# Side-chain substitutions in a minibinder against a lasso peptide biosynthesis B2 protein

The target is the lasso peptide biosynthesis B2 protein from Nitrospiraceae.

Target sequence: MMQNTLHRLTELSRIDWVLLPQLALASYALRIAVRMMSLPQLTRLLVSVSASPAFSVLPFPHSRCTAPKLITLAEKVVRILHRRNCCLTRSLLIFWLLKTRRESAQLLIGVSMHAAVFESHAWIMHNGEVVADSPGLVRRFISLQSF

Starting binder, the initial parent sequence: MDFEDIARLFFALFKKLFKYAKEHSDVFSGRTIRELKELRKEFKRAIAKFFKKVKSSSDEEERKEIEEELKNLLIELFSPNQDIFLRIIISYAS

Modelled complex:
């Protein structure tokens, strides 16, 4: 049991090495896309791409990972590569991954004002739960739009 | 967020929008700016109406209901102009 678990962790690490460059490239593409098109256009594009037989195999081989594992890898990639506005890029990446996996994903954009400090935030709801983010933090925001 | 925070949020969003419009005057038409100023007046009137209701309320649960109604109204008033506000909002996402 313990050696099989260690072996599976080692195998997931090798699959991780294949997935990570693709997630990094996707995160960079999303950062550029946010500047080039509106968020509603981008979310529609991501749904279309995720439904396409030619593109739905990407990131290859995501079918060999669980959705929670993919979400964790995406969060790490974004945290390491993108220091500013990372919540939107992270949320868009996870939105695409979940849609590609045919799982529920709702992208939310919200704003808050506390002690005269304005903030905005982006997050994902998956099966009624906040993923890759703090539920306590998210509750401080008024949701203005969802996708 | 309490009522005052919601009101501050509304005015902060418009302040950021008009600052953005000043910096990008080639993107915003004069007609669009006039429409946004009229929307700001609508928000200001709504806030003033609900502020009077909050001031006259002695019940904490009634005050929370009024605050929730204001949040919903502000969301509804933002809806026709979401694309413009989203561009501003996402620039401040952390």
């Amino acid at each position: 049991m313990m050696q099989n678990t260690l072996h599976r962790l080692t195998e997931l690490s090798r699959i991780d090495w294949v997935l990570l460059p693709q997630l990094a490239l996707a995160s960079y593409a999303l950062r550029i896309a946010v500047r080039m098109m509106s968020l509603p256009q981008l979310t529609r594009l991501l749904v279309s791409v995720s439904a396409s037989p030619a593109f739905s195999v990407l990131p290859f081989p995501h079918s060999r990972c669980t959705a929670p594992k993919l979400i964790t890898l995406a969060e790490k990639v974004v945290r390491i590569l993108h220091r500013r506005n990372c919540c939107l890029t992270r949320s868009l990446l996870i939105f695409w991954l979940l849609k590609t996996r045919r799982e529920s994903a709702q992208l939310l954009i919200g704003v808050s004002m506390h002690a005269a400090v304005f903030e905005s935030h982006a997050w994902i709801m998956h099966n009624g739960e906040v993923v890759a983010d703090s539920p306590g933090l998210v509750r401080r925001f008024i949701s203005l739009q969802s996708f | 967020m309490d009522f005052e925070d919601i009101a501050r949020l509304f005015f902060a969003l418009f302040k950021k929008l008009f600052k953005y419009a000043k910096e990008h005057s080639d993107v915003f038409s004069g007609r669009t700016i006039r429409e946004l100023k009229e929307l700001r007046k609508e928000f200001k009137r709504a806030i003033a109406k609900f502020f009077k209701k909050v001031k006259s309320s002695s019940d904490e649960e009634e005050r929370k209901e009024i605050e929730e109604e204001l949040k919903n109204l502000l969301i509804e008033l933002f809806s026709p102009n979401q694309d413009i506000f989203l561009r501003i909002i996402i620039s401040y996402a952390s």

All structures, and all judgments of whether a substitution strengthens, weakens or preserves binding, are computed rather than measured.

## 1. Leu13Tyr and Ala93Val

Binder Leu13, in helix 1, rests against target Phe118, while Ala93, in the binder's C-terminal loop, makes a backbone hydrogen bond to target Ser120. For Leu13Tyr with Ala93Val, the predicted binding verdict is strongly unfavorable. No reliable bound arrangement emerges, and neither substitution can be blamed individually.

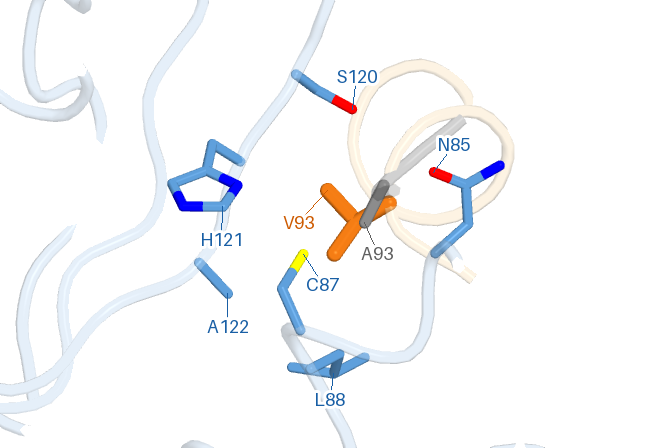
Ala93Val, with the old side chain in gray, the new one in orange and target residues, including Cys87, Leu88 and Ser120, in blue. The close-ups each come from a single predicted structure, whose polar contacts are dashed; the text goes by what most predictions agree on, which may be fewer bonds.

## 2. Leu9Arg

Leu9, in binder helix 1, lies against target Val111, Ser112, Met113 and Phe118. If Leu9Arg is made, binding is predicted to be far poorer. The binder can no longer be placed with confidence, plausibly because this largely nonpolar patch cannot compensate for burying a charge.

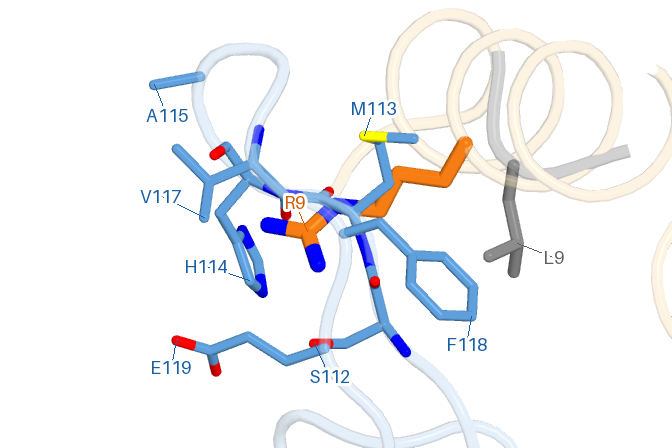
Leu9Arg overlaid on the parent's pose, near target Ser112, Met113 and Phe118.

## 3. Ala93Leu

Binder Ala93 engages target Ser120 through its backbone and has only a methyl side chain. Incorporating Ala93Leu is expected to boost affinity. Leucine keeps the hydrogen bond and adds packing against target Cys87, Leu88, Ser120 and His121, apparently filling space that alanine leaves empty. This design becomes the parent sequence.

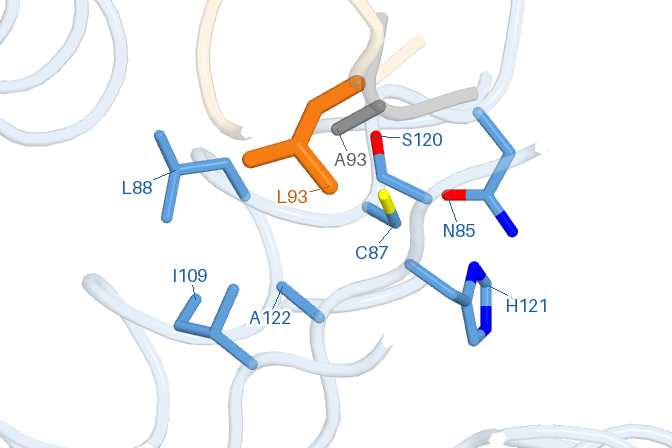
Ala93Leu among target Cys87, Leu88, Ser120 and His121.

## 4. Tyr92Arg and Leu93Glu

Tyr92, in binder helix 4, contacts target Phe118, and the neighboring Leu93 occupies the pocket by target Leu88 and His121. Both backbones bond to target Ser120. For Tyr92Arg with Leu93Glu, the computed verdict is strongly unfavorable. Arg92 finds no lasting partner, and Glu93 only grazes target Cys87 and Ser120. Binder Ile89 also loses its backbone bond to Ser120, and binder Leu86 leaves target Pro40. One or both charges probably suit these packing sites poorly.

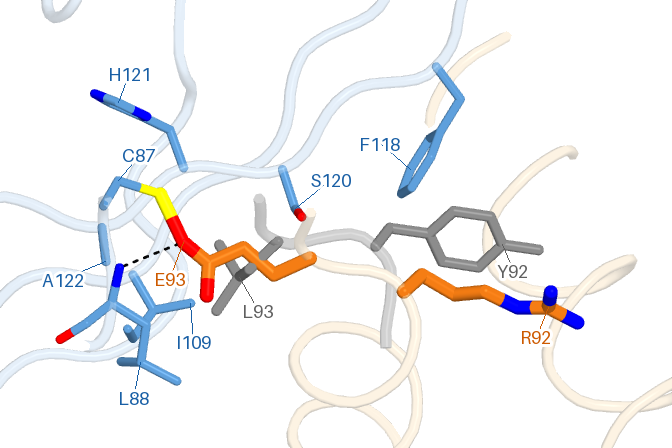
Tyr92Arg and Leu93Glu beside target Cys87, Phe118 and Ser120.

## 5. Met1Pro and Leu86Ile

The binder's N-terminal Met1 touches target Ser112, Met113 and Ile142, and its helix 4 residue Leu86 meets target Pro40, Ile109 and Gln145. With Met1Pro and Leu86Ile, binding is expected to be poorer. Pro1 retains only Ile142, and Ile86 exchanges Pro40 for target Leu39. Binder Arg8 loses target Met113, although binder Leu9 and Ile89 gain contacts. Reduced coverage of Met113 may explain the decline.

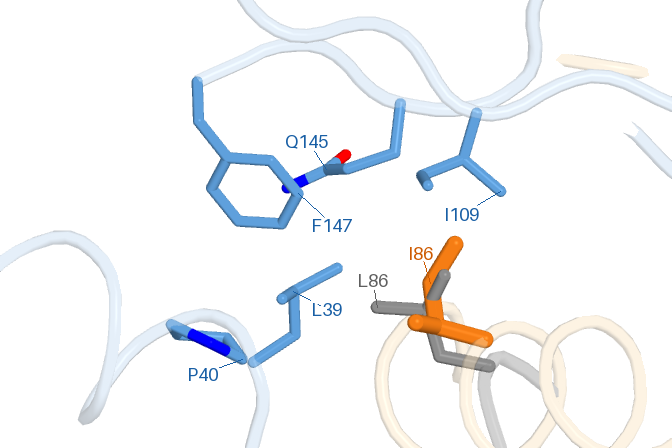
Leu86Ile near target Leu39, Pro40, Ile109 and Gln145.

## 6. Leu13Pro and Ser94Asp

Binder Leu13 contacts target Phe118, while the binder's terminal Ser94 now only brushes target Arg84 through Cys87. Incorporating Leu13Pro and Ser94Asp is predicted to reduce affinity sharply. The model yields no dependable complex. Proline lacks an amide hydrogen and could disrupt helix 1, but its effect cannot be separated from the aspartate's.

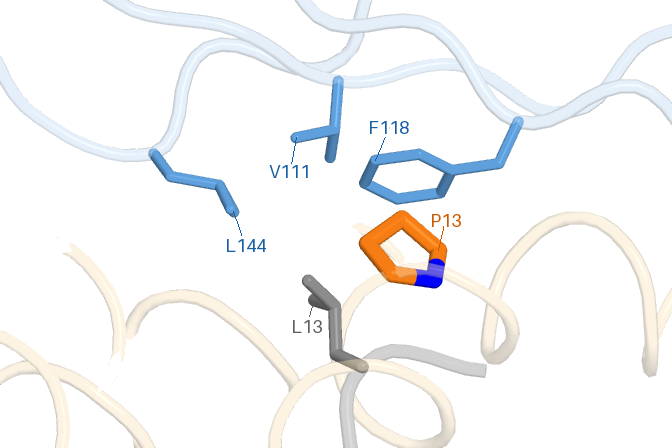
Leu13Pro superimposed on the parent's pose, with target Val111, Phe118 and Leu144.

## 7. Asp5Glu and Leu93Ile

Asp5, in binder helix 1, skims target Met113, and binder Leu93 sits against target Cys87, Leu88, Ser120 and His121. The modelled verdict on Asp5Glu with Leu93Ile is unfavorable. Ile93 adds target Ile109 but loses the backbone bond to Ser120, perhaps because branching near the main chain constrains the loop. Glu5 makes no stable contact, and binder Met1 and Arg8 both release Met113, so either site could be responsible.

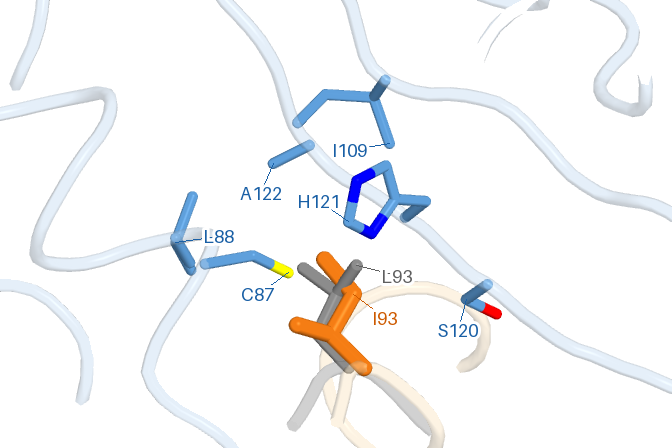
Leu93Ile among target Leu88, Ile109, Ser120 and His121.

## 8. Met1Ala and Ile75Leu

Binder Met1 spans target Ser112, Met113 and Ile142, and Ile75, in binder helix 3, also meets Ile142. If Met1Ala and Ile75Leu are made, predicted binding is poorer. Ala1 has no persistent contact, and Leu75 only grazes target Ser143 and Leu144. Both positions give up Ile142, suggesting that less nonpolar surface is buried.

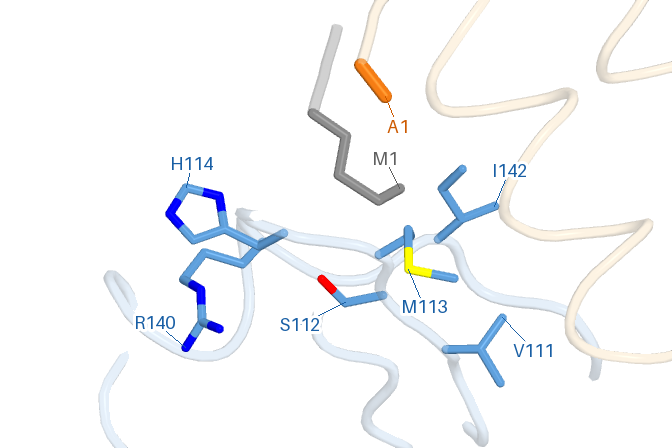
Met1Ala beside target Ser112, Met113 and Ile142.

## 9. Asp5Thr and Leu13Gln

In binder helix 1, Asp5 lightly touches target Met113 and Leu13 leans on target Phe118. Introducing Asp5Thr and Leu13Gln is expected to lower affinity greatly. No trustworthy binding geometry results. A polar amide may be a poor substitute for leucine beside the aromatic ring, though this design does not isolate it.

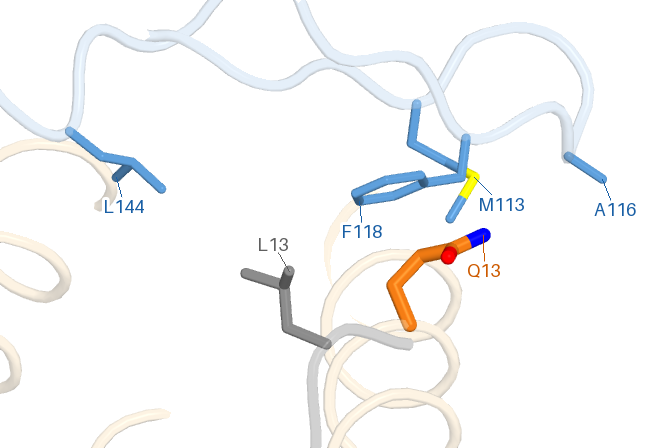
Leu13Gln laid over the parent's pose, near target Met113, Phe118 and Leu144.

## 10. Tyr92Ile

Binder Tyr92 lies against target Phe118 and bonds through its backbone to target Ser120. Looking at Tyr92Ile, the predicted verdict is unfavorable. Isoleucine still reaches Phe118, but binder residues 89, 92 and 93 all lose their backbone bonds to Ser120, and Leu93 leaves target Cys87. New contacts from binder Leu9 and Leu13 do not compensate. Tyrosine seems to help position the surrounding main chain.

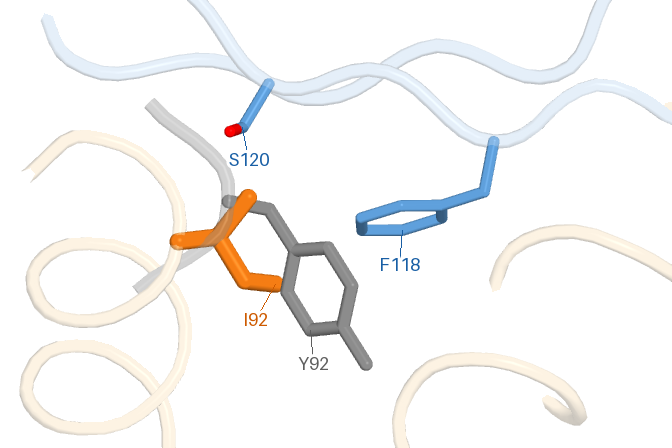
Tyr92Ile with target Phe118 and Ser120.

## 11. Arg8Ala and Leu9Phe

In helix 1, binder Arg8 and Leu9 share target Met113, and Leu9 also touches target Val111, Ser112 and Phe118. With Arg8Ala and Leu9Phe, binding is predicted to be much poorer. The binder's placement becomes uncertain. The rigid ring may not fit the leucine site, and removing the arginine's packing could add to the cost.

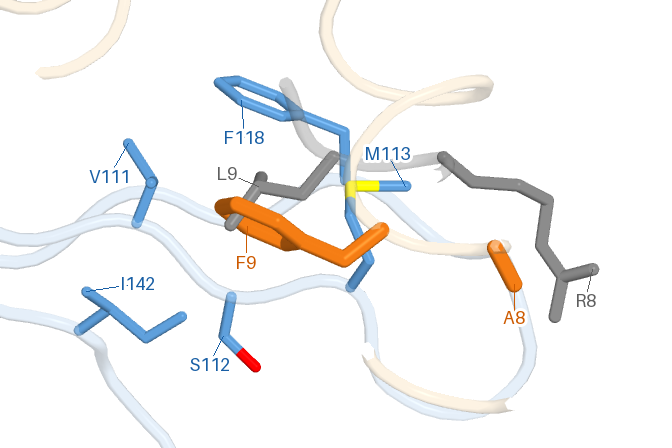
Arg8Ala and Leu9Phe near target Val111, Met113 and Phe118.

## 12. Leu13Asn

Leu13Asn changes only binder Leu13, a partner of target Phe118. Incorporating it is predicted to reduce affinity severely. With no well-defined complex, there are no new contacts to interpret. Asparagine is branched like leucine but polar and less suited to helices, so the position probably needs nonpolar packing, helix stability or both.

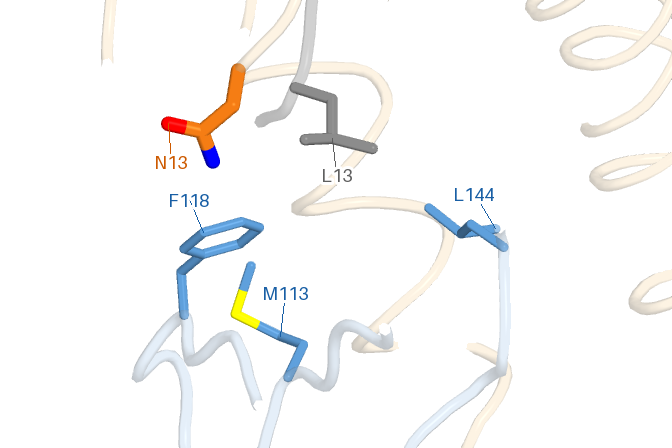
Leu13Asn overlaid on the parent's pose, with target Met113, Phe118 and Leu144.

## 13. Phe78Leu and Leu93Met

Phe78, in binder helix 3, contacts target Leu144, and binder Leu93 meets target Cys87, Leu88, Ser120 and His121. For Phe78Leu with Leu93Met, the computed binding verdict is favorable. Met93 preserves those contacts and the Ser120 bond while extending to target Ile109 and Ala122. Leu78 only skims Leu144, but binder Ile75 now packs there, and binder Met1 gains target His114. The flexible, unbranched methionine may fill its pocket better, although either substitution could contribute. Both enter the parent sequence.

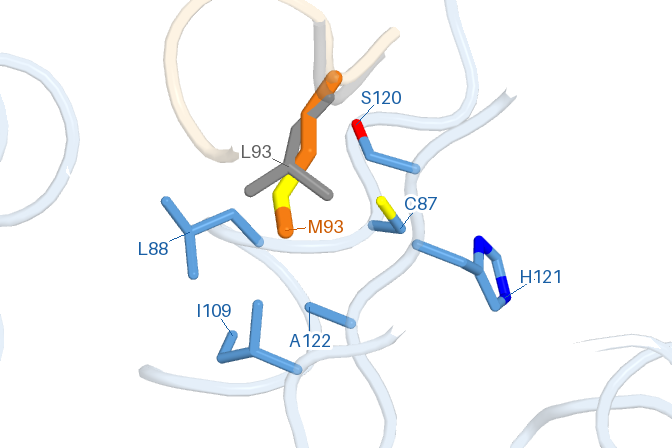
Leu93Met among target Cys87, Leu88, Ile109, Ser120, His121 and Ala122.

## 14. Gln82Met and Leu86Ile

In binder helix 4, Gln82 hydrogen-bonds to target Gln145 and the backbone of target Leu144, while Leu86 now touches target Leu39, Pro40 and Ile109. If Gln82Met and Leu86Ile are made, binding is expected to be better. Met82 packs against Leu144 and Gln145, and Ile86 against Leu39, Ile109 and Gln145. Nonpolar packing may be worth more here than hydrogen bonds that compete with water. Leu86Ile also appears in the poorer design 5, but is never tested alone. Both substitutions are carried forward.

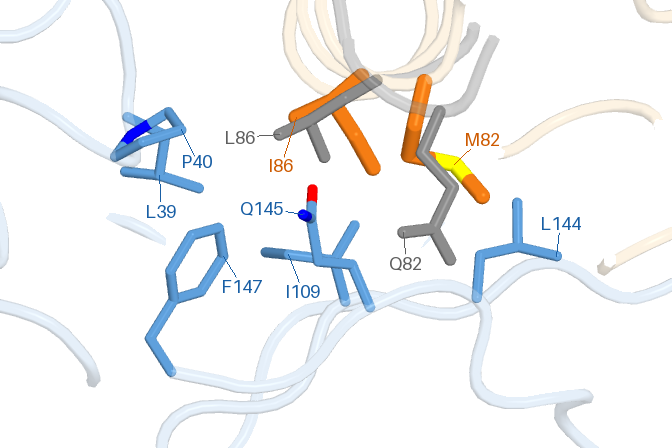
Gln82Met and Leu86Ile near target Leu39, Ile109, Leu144 and Gln145.

## 15. Leu9Trp

Binder Leu9 still sits among target Val111, Ser112, Met113 and Phe118. Incorporating Leu9Trp greatly reduces the predicted affinity. Tryptophan gains a hydrogen bond to the Ser112 backbone but loses Phe118. Binder Met1 also leaves target Ser112 and Ile142, and binder Asp5 loses the Met113 packing it has in this parent. The bulky indole probably displaces its neighbors.

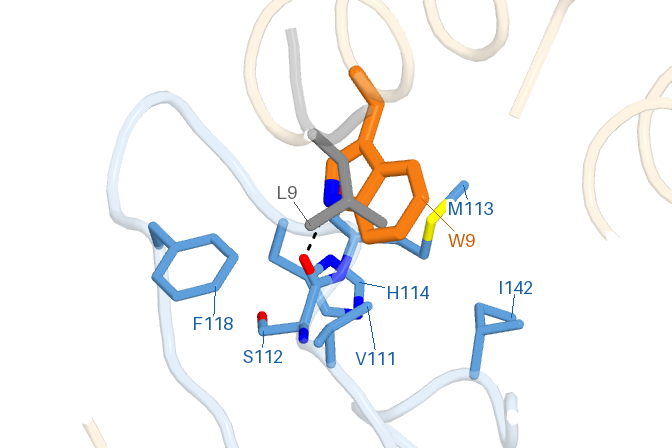
Leu9Trp beside target Val111, Ser112, Met113 and Phe118.

## 16. Leu13Thr and Met93Leu

Binder Leu13 touches target Phe118, and binder Met93 reaches across its pocket to target Ile109 and Ala122. The predicted verdict on Leu13Thr with Met93Leu is unfavorable. Thr13 scarcely meets Phe118, and Leu93 keeps only target Leu88, Ser120 and His121. Among other shifts, binder residues 89 and 93 lose their Ser120 bonds, while binder Phe85 gains target Val111 and Leu144. Shorter reach at either substituted position could account for the result.

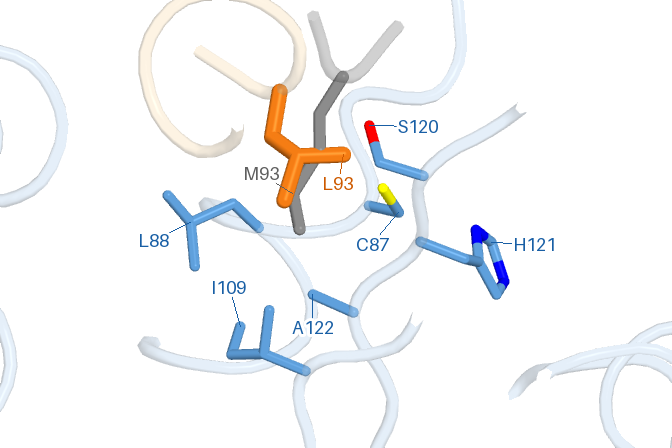
Met93Leu among target Leu88, Ile109, Ser120 and Ala122.

## 17. Ser94Asn

Binder Ser94 makes glancing contact with target Asn85, Cys86 and Cys87. If Ser94Asn is made, binding is predicted to be comparable. Asparagine merely brushes Cys86, suggesting that neither small polar side chain contributes much. The parent sequence keeps serine.

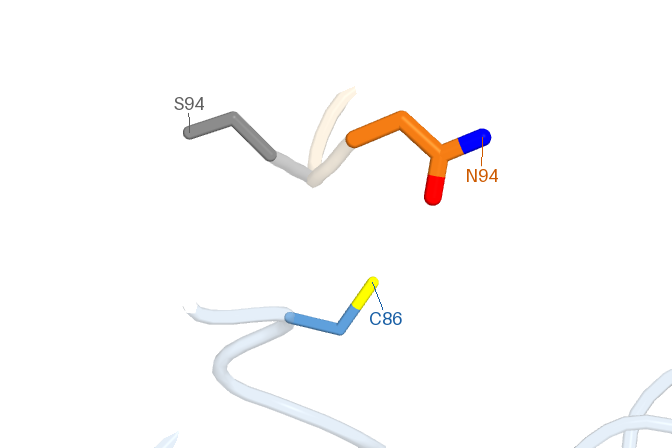
Ser94Asn with target Cys86.

## 18. Lys71His and Ile90Leu

Lys71, in binder helix 3, rests on target Ile142, and Ile90, in binder helix 4, on target Leu88. Incorporating Lys71His and Ile90Leu is expected to reduce affinity sharply. Both contacts survive, and Leu90 adds target Leu39, while binder Asp5 loses target Met113. These modest changes do not explain so large a decline.

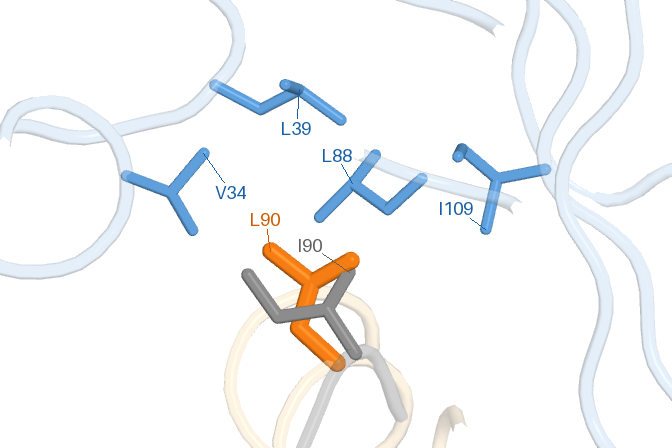
Ile90Leu near target Val34, Leu39, Leu88 and Ile109.

## The resulting binder and the target's preferences

Design 14 is the best overall. It carries Phe78Leu, Gln82Met, Leu86Ile and Ala93Met, has a confidently modelled interface, and is predicted to bind far better than the starting binder.

Final sequence: MDFEDIARLFFALFKKLFKYAKEHSDVFSGRTIRELKELRKEFKRAIAKFFKKVKSSSDEEERKEIEEELKNLLIELLSPNMDIFIRIIISYMS

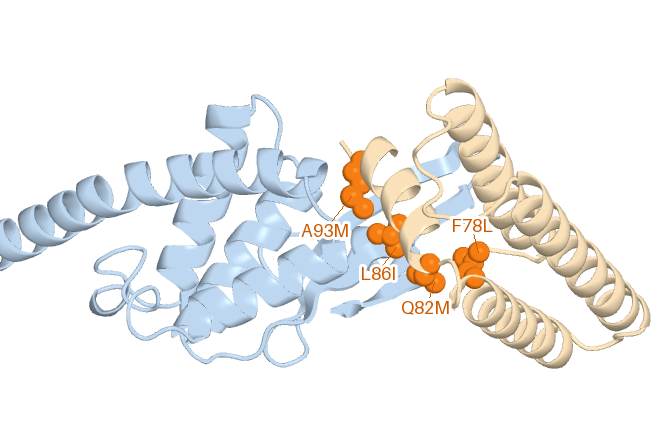
The final complex, with the target in pale blue, the binder in pale orange and side chains that differ from the start as orange spheres.

In binder helix 1, the predictions favor leucine at position 9, against target Val111, Met113 and Phe118, and at position 13, against Phe118. Every design replacing either fares worse, and single substitutions argue specifically against a positive charge or great bulk at 9 and a short polar amide at 13. A long Met1 reaching target Met113 and Ile142 also appears useful, though it is changed only alongside other residues.

At the binder's other end, the predictions favor aromatic Tyr92 on target Phe118 and a long nonpolar residue at 93. Leucine improves on alanine there, and methionine reaches more of the pocket lined by target Leu88, Ile109 and Ala122. Binder Met82 and Ile86 are favored as a nonpolar pair over target Leu39, Ile109, Leu144 and Gln145. Binder Lys71 and Ile90 are best retained, whereas position 94 accepts serine or asparagine.

The predictions disfavor charging binder positions 92 and 93 together, and added packing does not rescue designs that give up backbone hydrogen bonds to target Ser120. They favor a binder that fills the nonpolar sites while keeping those bonds from residues 89, 92 and 93 intact.